# A helical minibinder on the sheet face of an Alistipes lipocalin

The surface covered by this binder was a patch of β-sheet, with adjoining loops and a short helical stretch, on a lipocalin family protein from an uncultured Alistipes sp. It presented a mixture of charged, small polar and aromatic side chains. The binder, a minibinder of 73 residues, lay across it with two helices. All structures and outcomes here came from computational prediction, and none was measured experimentally.

Target sequence: MFAAFALSSCGGGDDNNGGGGGQVGNDGIVGDWVLESYGGSSELAGKVYARFTDSGSFELYQNINEAGFTEFTGSYDYSDGKLSGTYSDGKAWKETYSVQVTKTTLKLTESGNKVAQFTATTIPDWVTTRASFAEVPAEERFF

Starting binder: QQVKKKIKSLEKRIKRYQRRQQYYAREIAAAAASKSGSERARERRSELEEKYERLRMILAELEEQLRQARAQQ

This is the structural model for those sequences.
């Protein structure tokens, strides 16, 4: 089903120079995503956005405590159906996820089988421009 | 002694913001290496530069606070 590993293969050399995973556009996970459910609950729906870039970077925007969105950045590693990352402050994500992805959906499954279900979106400009850089403890970060 | 705690706190915060700024610097370089002239690519480059500038301003303020705290030692 997921020819994305092969069909989205990186383009020619120079175009890949700026991206960590090459020009993977839809090599599965590159794009903007909004959380719809986590562990079967919609409590966090619309309160988490993730962006994965073709340069191997991620951006996480979260508003879990209703105090406004906070932004985190870092790098990700996506290989063999597994996704992990490191924040720009050097801390690792809490989980290495198993990935199931289509053009419109991204499903990240934790080792304990808890599932984060995302839908493809465009992150609203007010989220990206107004999000705080404030420090949030690692245990409160979505990843 | 309170001044020393303030200095350590400022140094730690500055390092954290510098790491995030370095991250955006790499993203800007990656975007600059791209030859795309699309509106999406231009919007991404503009967004990255705006975030880099926000971080530069935050760091300038923290560095000034650090200079003031060190002068009180």
């Amino acid at each position: 089903m997921f020819a994305a590993f092969a069909l989205s293969s990186c383009g020619g050399g120079d175009d890949n120079n700026g991206g960590g995973g090459g020009q993977v556009g839809n090599d599965g996970i590159v794009g903007d995503w909004v959380l719809e459910s986590y562990g079967g609950s919609s409590e966090l729906a619309g309160k988490v956005y993730a962006r994965f870039t073709d340069s191997g970077s991620f951006e996480l925007y979260q508003n879990i405590n209703e105090a406004g969105f906070t932004e985190f950045t870092g790098s990700y590693d996506y290989s063999d159906g597994k996704l992990s990352g490191t924040y720009s402050d050097g801390k690792a994500w809490k989980e290495t996820y198993s990935v199931q992805v289509t053009k419109t959906t991204l499903k990240l499954t934790e080792s304990g089988n808890k599932v984060a279900q995302f839908t493809a979106t465009t992150i609203p400009d007010w989220v990206t421009t107004r999000a705080s850089f404030a420090e949030v403890p690692a245990e409160e970060r979505f990843f | 002694q309170q001044v020393k705690k303030k200095i350590k706190s400022l140094e730690k915060r500055i390092k954290r913001y510098q790491r995030r700024q370095q991250y955006y610097a790499r993203e800007i370089a990656a975007a600059a290496a791209s030859k795309s002239g699309s509106e999406r690519a231009r919007e991404r480059r503009s967004e990255l530069e705006e975030k880099y500038e926000r971080l530069r301003m935050i760091l300038a303020e923290l560095e000034e606070q650090l200079r003031q705290a060190r002068a009180q030692q």

Each step applied one or more mutations to the incumbent, meaning the best design up to that point, and the variant was compared with it. Mutations always refer to the binder, and residues of the target are labeled as such.

## The helices around target F133

Step 1 made R20→Y in helix 1 and was computed to be strongly favorable, so this variant became the incumbent. The arginine had hydrogen-bonded to the backbone of target E71 and rested against target F133. Tyrosine did the same while also lying against target strand residues F72 and T73, which suggested that a broad ring suited this part of the sheet better than a flexible, charged chain. Nearby, binder Y24 gained contact with target F133, while binder I58 lost it and binder K51 gave up a salt bridge to target E59.

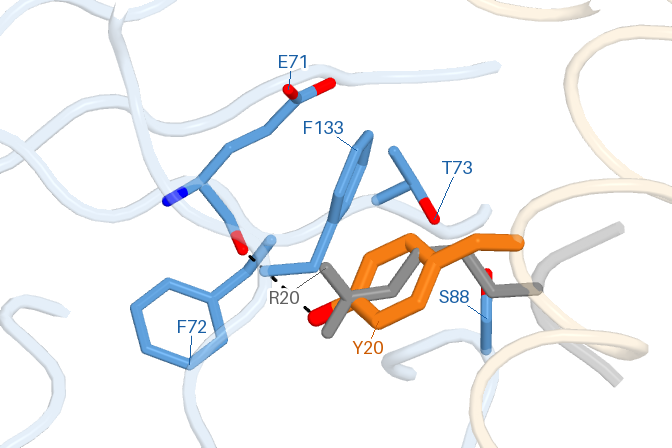
R20→Y beside target E71, F72, T73 and F133, with the old side chain in gray, the new one in orange and target residues in blue. Throughout, dashed lines are the polar contacts of just the one model drawn; some don't hold up in repeat predictions, and the text doesn't count them.

In step 2, L55→A in helix 2 was computed to be unfavorable and was not kept. Leucine had leaned on the ring of target F133, whereas alanine made no lasting contact with the target. A methyl group was probably too short to cover that hydrophobic surface. Binder Y23 also lost hydrogen bonds to the sheet.

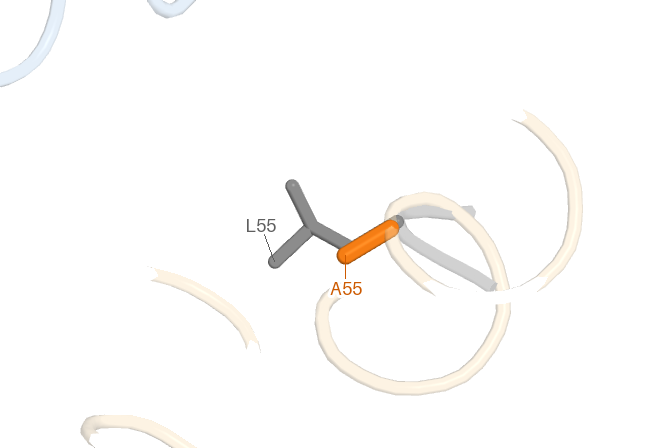
L55→A, with the old binder overlaid on the new pose and no target residue near enough to draw.

## Helix 1 along the strands

Step 3 combined Y20→L, Y23→M and A30→K in helix 1, a set computed to be strongly unfavorable, and the incumbent stayed. L20 still touched target T73 and F133, but lost target F72 and the hydrogen bond to the target E71 backbone. M23 lay against target T73 and G74, without the tyrosine's contacts to target S57, F58 and E59. K30 gained a hydrogen bond to the backbone of target S55. Removing the rings may have spoiled the fit to the sheet, although the effects of the three mutations could not be separated.

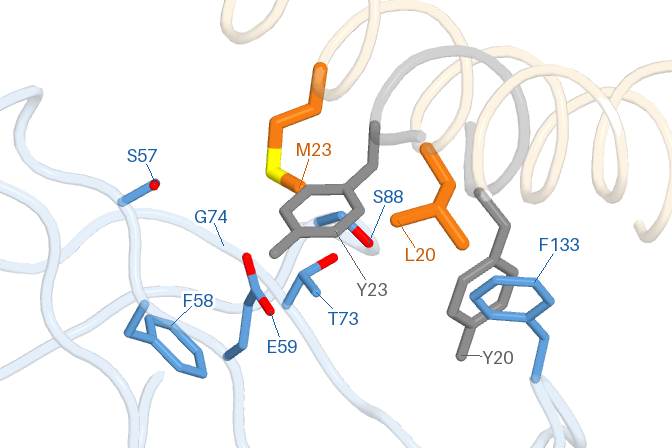
Y20→L and Y23→M among target S57, E59, T73, G74 and F133.

A30→E, alone in step 4, was computed to be unfavorable by a wide margin and was dropped. Alanine had only grazed target loop residue S55. Glutamate made fuller contact with it, but binder Y23 lost its hydrogen bond to target S57 and binder Y24 parted from target F133. The added charge may have been poorly suited to this largely acidic face, though the contacts did not establish that.

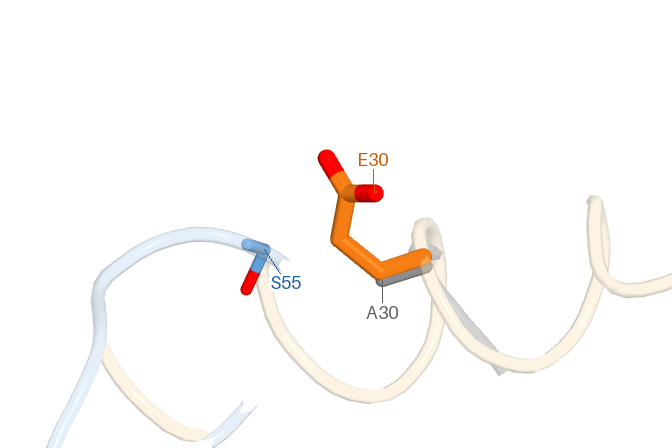
A30→E next to target S55.

Step 5 tried Y24→R in helix 1, and the result was computed to be strongly unfavorable, leaving the incumbent in place. Tyrosine had hydrogen-bonded to target E71 and fitted against target E71, T73 and F133. The arginine variant could not be placed reliably on the target, so its contacts were unknown. Arginine can pair with a glutamate, but it presumably could not replace a ring that offered both a flat surface and a well-placed hydroxyl.

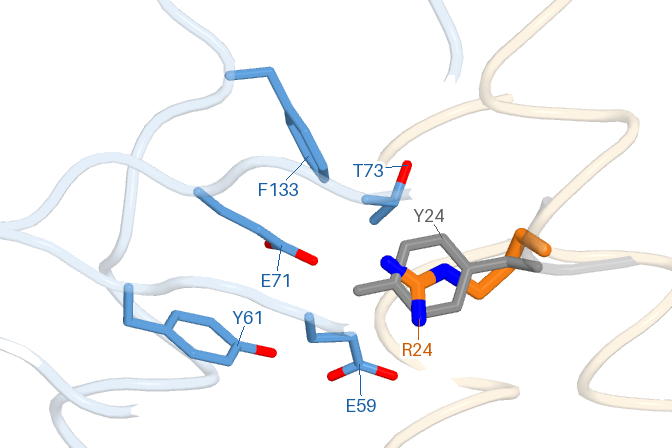
Y24→R overlaid on the earlier pose, with target E71, T73 and F133.

## The polar patch from target R51 to E59

Step 6, E47→N in helix 2, was computed to be highly unfavorable and was discarded. Glutamate had formed a salt bridge with target strand residue R51 and touched target T128, despite lying near the like charge of target E59. The shorter, neutral asparagine only brushed target D125 and T128. The salt bridge was apparently worth more than any relief from repulsion.

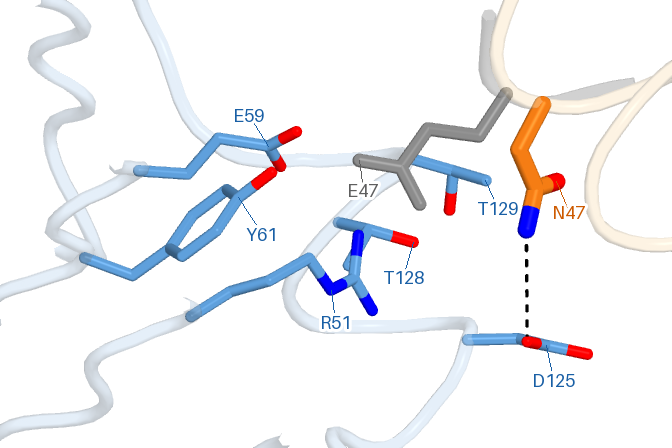
E47→N with target R51, E59, D125 and T128.

For step 7 the mutation was E27→D in helix 1, computed to be strongly unfavorable, so glutamate stayed. It had hydrogen-bonded to target S55 and S57, while the aspartate variant had no dependable placement. Aspartate keeps the charge but is one methylene shorter, which pointed to reach and geometry as the likely requirements here.

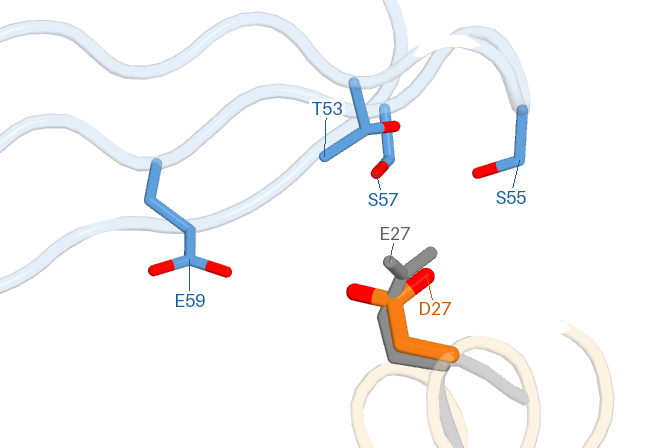
E27→D overlaid on the earlier pose, near target T53, S55, S57 and E59.

Step 8 introduced Y23→F in helix 1. It was computed to be favorable and was carried forward. Tyrosine had hydrogen-bonded to target S57, E59 and the backbone of F58. Phenylalanine gave up those bonds, stayed against target S57, E59 and T73, and added target G74. A partly buried hydroxyl has to shed water, and its hydrogen bonds may not have repaid that cost. Glycine, lacking a side chain, can also let a ring settle close to a strand.

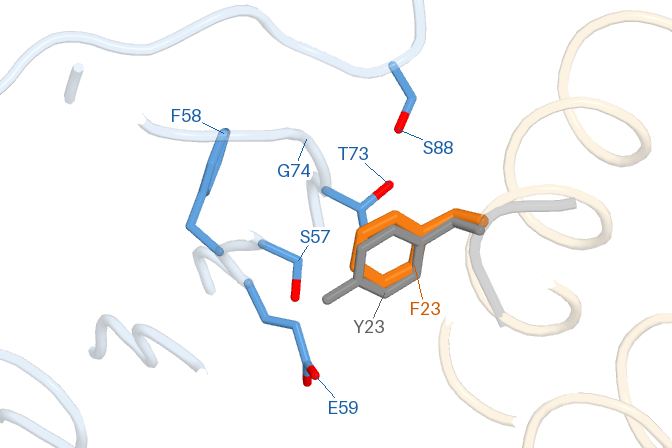
Y23→F over target S57, F58, E59, T73 and G74.

E27→R in step 9 was computed to be heavily unfavorable and was set aside. Arginine reached target T53 and formed a salt bridge with target E59, but the glutamate's hydrogen bonds to target S55 and S57 were gone. Together with the aspartate result, this suggested that the serines were best served by an acceptor of glutamate's length, and that a new salt bridge was no substitute.

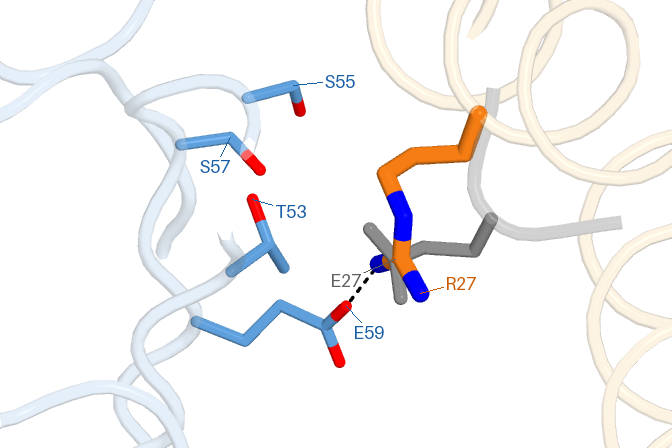
E27→R with target T53, S55, S57 and E59.

With F23→L, step 10 was computed to be strongly unfavorable, and phenylalanine was retained. Its ring had covered target S57, E59, T73 and G74, whereas the leucine variant yielded no trustworthy arrangement on the target. Hydrophobicity alone seemed insufficient, perhaps because a branched side chain could not span the neighboring strands as a flat ring did.

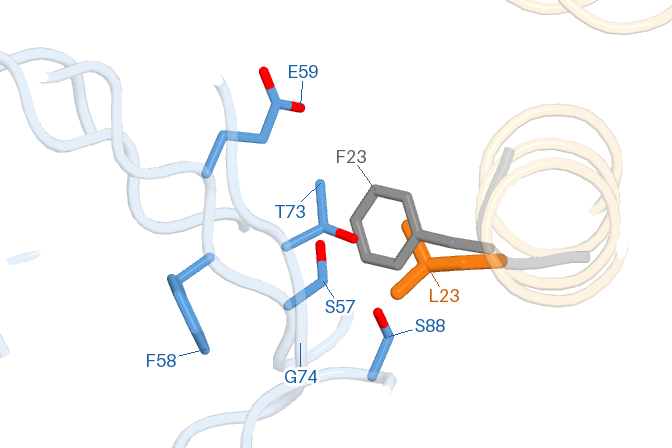
F23→L beside target S57, E59, T73 and G74.

## The rim near target D125 and E135

Step 11 brought together R16→Y and A30→I in helix 1 with E43→R in helix 2. The combination was computed to be favorable, and all three mutations entered the incumbent. R16 had formed a salt bridge with target E135 and a hydrogen bond to the target F133 backbone, while Y16 lay against target loop residues D89 and E135. I30, like alanine, only skimmed target S55. R43 formed a salt bridge with target D125, where glutamate had found no regular partner.

The binder also shifted on the target. Its R13 took up a salt bridge with target E135, and its Y17 a hydrogen bond to the target F133 backbone, so neighbors assumed the former roles of R16. Binder Y20 lost its contacts with target E71 and F133, and binder F23 left target E59. Better charge pairing at position 43 was a plausible contribution, but no variant isolated any of the three mutations.

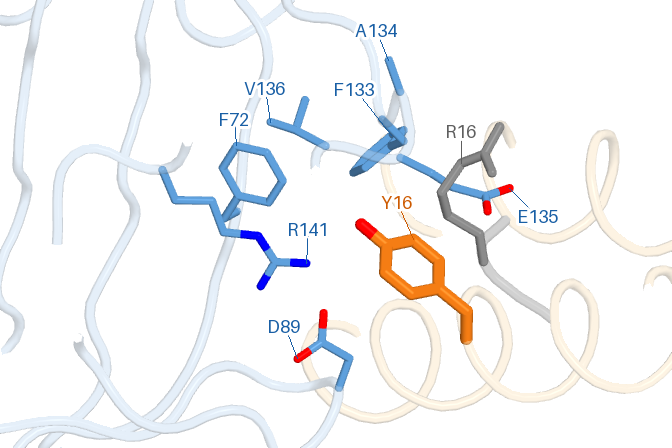
R16→Y among target D89, F133, E135 and R141.

In step 12, R45→L in helix 2 was computed to be about neutral and was not adopted. Neither side chain engaged the target consistently, which probably explained why removing the charge mattered so little.

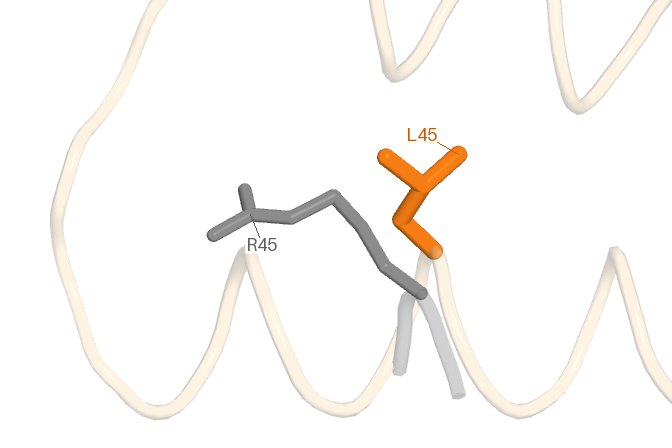
R45→L, with no target residue within drawing distance.

Step 13 made R13→K in helix 1, with essentially no computed change, and the incumbent kept arginine. That residue had formed a salt bridge with target E135, which lysine only just reached. Binder Y17 also ceased to rest against target E135. This salt bridge therefore seemed to contribute little, as is common for charge pairs exposed to water.

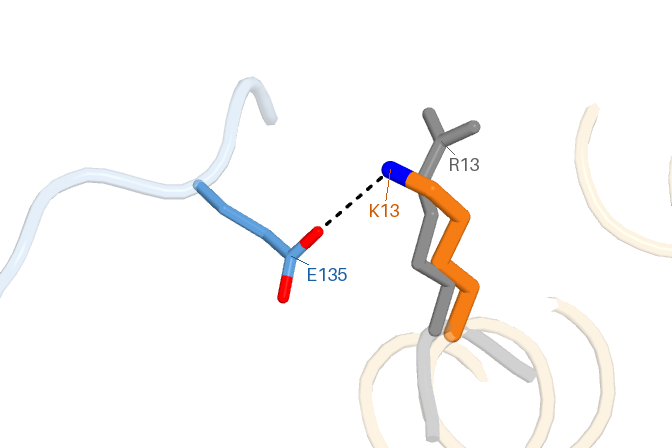
R13→K next to target E135.

Step 14 paired Q1→S at the binder's N-terminus with Q21→E in helix 1 and E50→F in helix 2. The set was computed to be neither favorable nor unfavorable and was left behind. Positions 1 and 21 had no persistent target contact before or after. F50 gained contact with target T129, but binder K51 and I58 lost target F133, and binder R19 lost its hydrogen bond to the target D89 backbone. The gain and the losses may have offset each other.

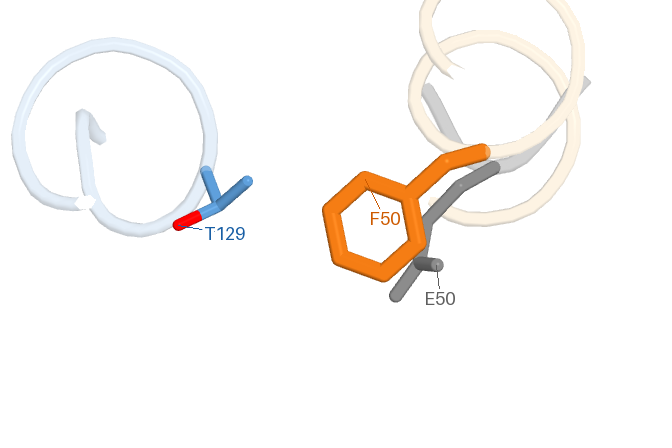
E50→F beside target T129.

## Around target Y61 and E71

Y16→T and Y17→D in helix 1, with K51→L in helix 2, made up step 15, which was computed to be strongly unfavorable and was rejected. In the incumbent, Y16 touched target D89 and E135, and Y17 lay against and hydrogen-bonded to target F133 and E135. K51 formed a salt bridge with target E71, hydrogen-bonded to target Y61 and the T128 backbone, and ran alongside target F133. The variant's position was too uncertain to read contacts from. Loss of the rings, loss of the lysine's amino group, or a new acid near target E135 could each have contributed.

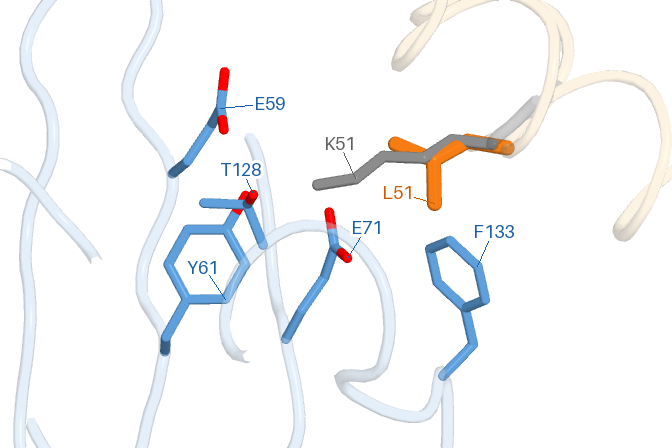
K51→L overlaid on the earlier pose, with target Y61, E71, T128 and F133.

Step 16 applied Y20→T in helix 1 with R44→Y and K51→E in helix 2. The computed effect was large and unfavorable, so the incumbent stood. Y20 had covered target F72, T73, S88 and D89 and hydrogen-bonded to the last of these. R44 had paired with target E59, though close to the like charge of target R51. No reliable complex emerged for the variant. Reversing the charge at position 51 would be expected to repel target E71, but that effect could not be separated from the other losses.

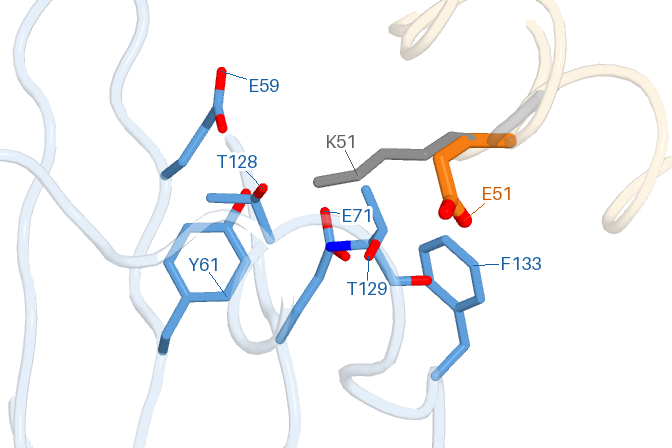
K51→E overlaid on the earlier pose, among target E59, Y61, E71 and F133.

## Near the target's N-terminal segment

R40→Y in helix 2, step 17, was computed to make little difference and was not taken up. Arginine had made glancing contact with target D14, G18 and G19, and tyrosine rested on target N16 instead. Glycine-rich segments are usually flexible, so contact with this one may have offered little either way.

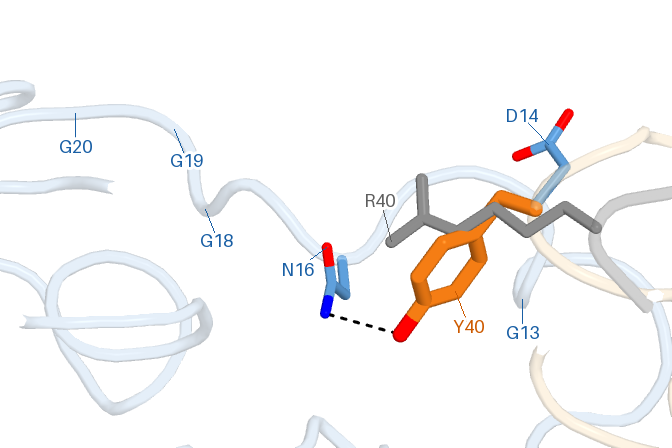
R40→Y near target D14, N16, G18 and G19.

Step 18 tested A33→V in helix 1, which was computed to be roughly neutral, and alanine remained. Neither residue held a contact with the target, so the extra hydrophobic bulk apparently had nothing to cover.

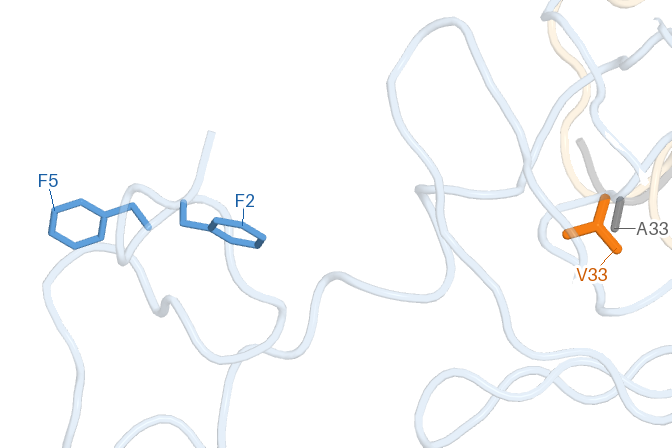
A33→V with target F2 and F5.

## Helix 2 across target E71 and F133

In step 19, R40→L, K51→N and L55→I, all in helix 2, were computed to be strongly unfavorable together, and none was kept. R40 had only brushed the target's N-terminal segment, whereas K51 had linked target Y61, E71 and T128, and L55 had leaned on target F133. The variant could not be positioned with confidence. Because position 40 had tolerated tyrosine, the shorter, uncharged residue at 51 or the altered branching at 55 seemed the likelier cause, though neither was tested alone.

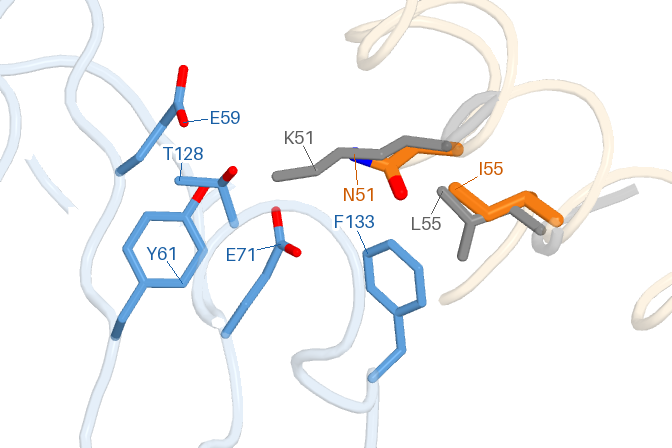
K51→N and L55→I overlaid on the earlier pose, with target Y61, E71, T128 and F133.

## The interface as a whole

The best design was the incumbent from step 11, carrying R16→Y, R20→Y, Y23→F, A30→I and E43→R. Against the starting binder, these changes together were computed to be strongly favorable, and the interface was predicted with confidence.

Best design: QQVKKKIKSLEKRIKYYQRYQQFYAREIAIAAASKSGSERARRRRSELEEKYERLRMILAELEEQLRQARAQQ

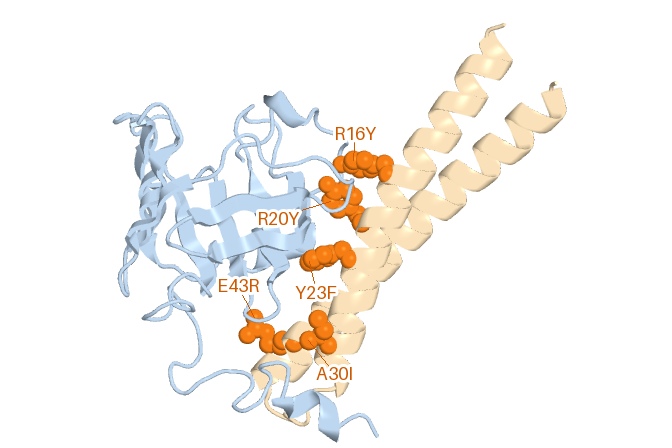
The whole complex, with the target in pale blue, the binder in pale orange and side chains that differ from the start as orange spheres.

The predictions favored an aromatic face on helix 1, laid over target F72, T73, G74 and F133. This meant tyrosine at binder position 20, phenylalanine in preference to tyrosine at 23, and tyrosine at 24, where it hydrogen-bonded to target E71. Leucine at 55 helped cover target F133, alongside binder Y17, R54 and I58.

Around those rings, the predictions favored polar side chains of matching length and charge: glutamate at binder position 27 to reach target S57, and glutamate at 47 to pair with target R51. Lysine at 51, facing target Y61 and E71, also appeared important, although it was only ever changed along with other residues. Binder Y16, I30 and R43 were likewise supported only as a group. Positions 13, 33, 40 and 45 tolerated the single substitutions tried, without benefit.

The changes to avoid, by these predictions, were replacing the central rings with aliphatic or charged chains, trimming binder L55, shortening or reversing the charge of binder E27, removing the acid at 47, and placing glutamate at 30. A new hydrogen bond or salt bridge did not in itself improve predicted binding, which seemed to depend more on rings fitting the sheet while the key polar partners stayed within reach.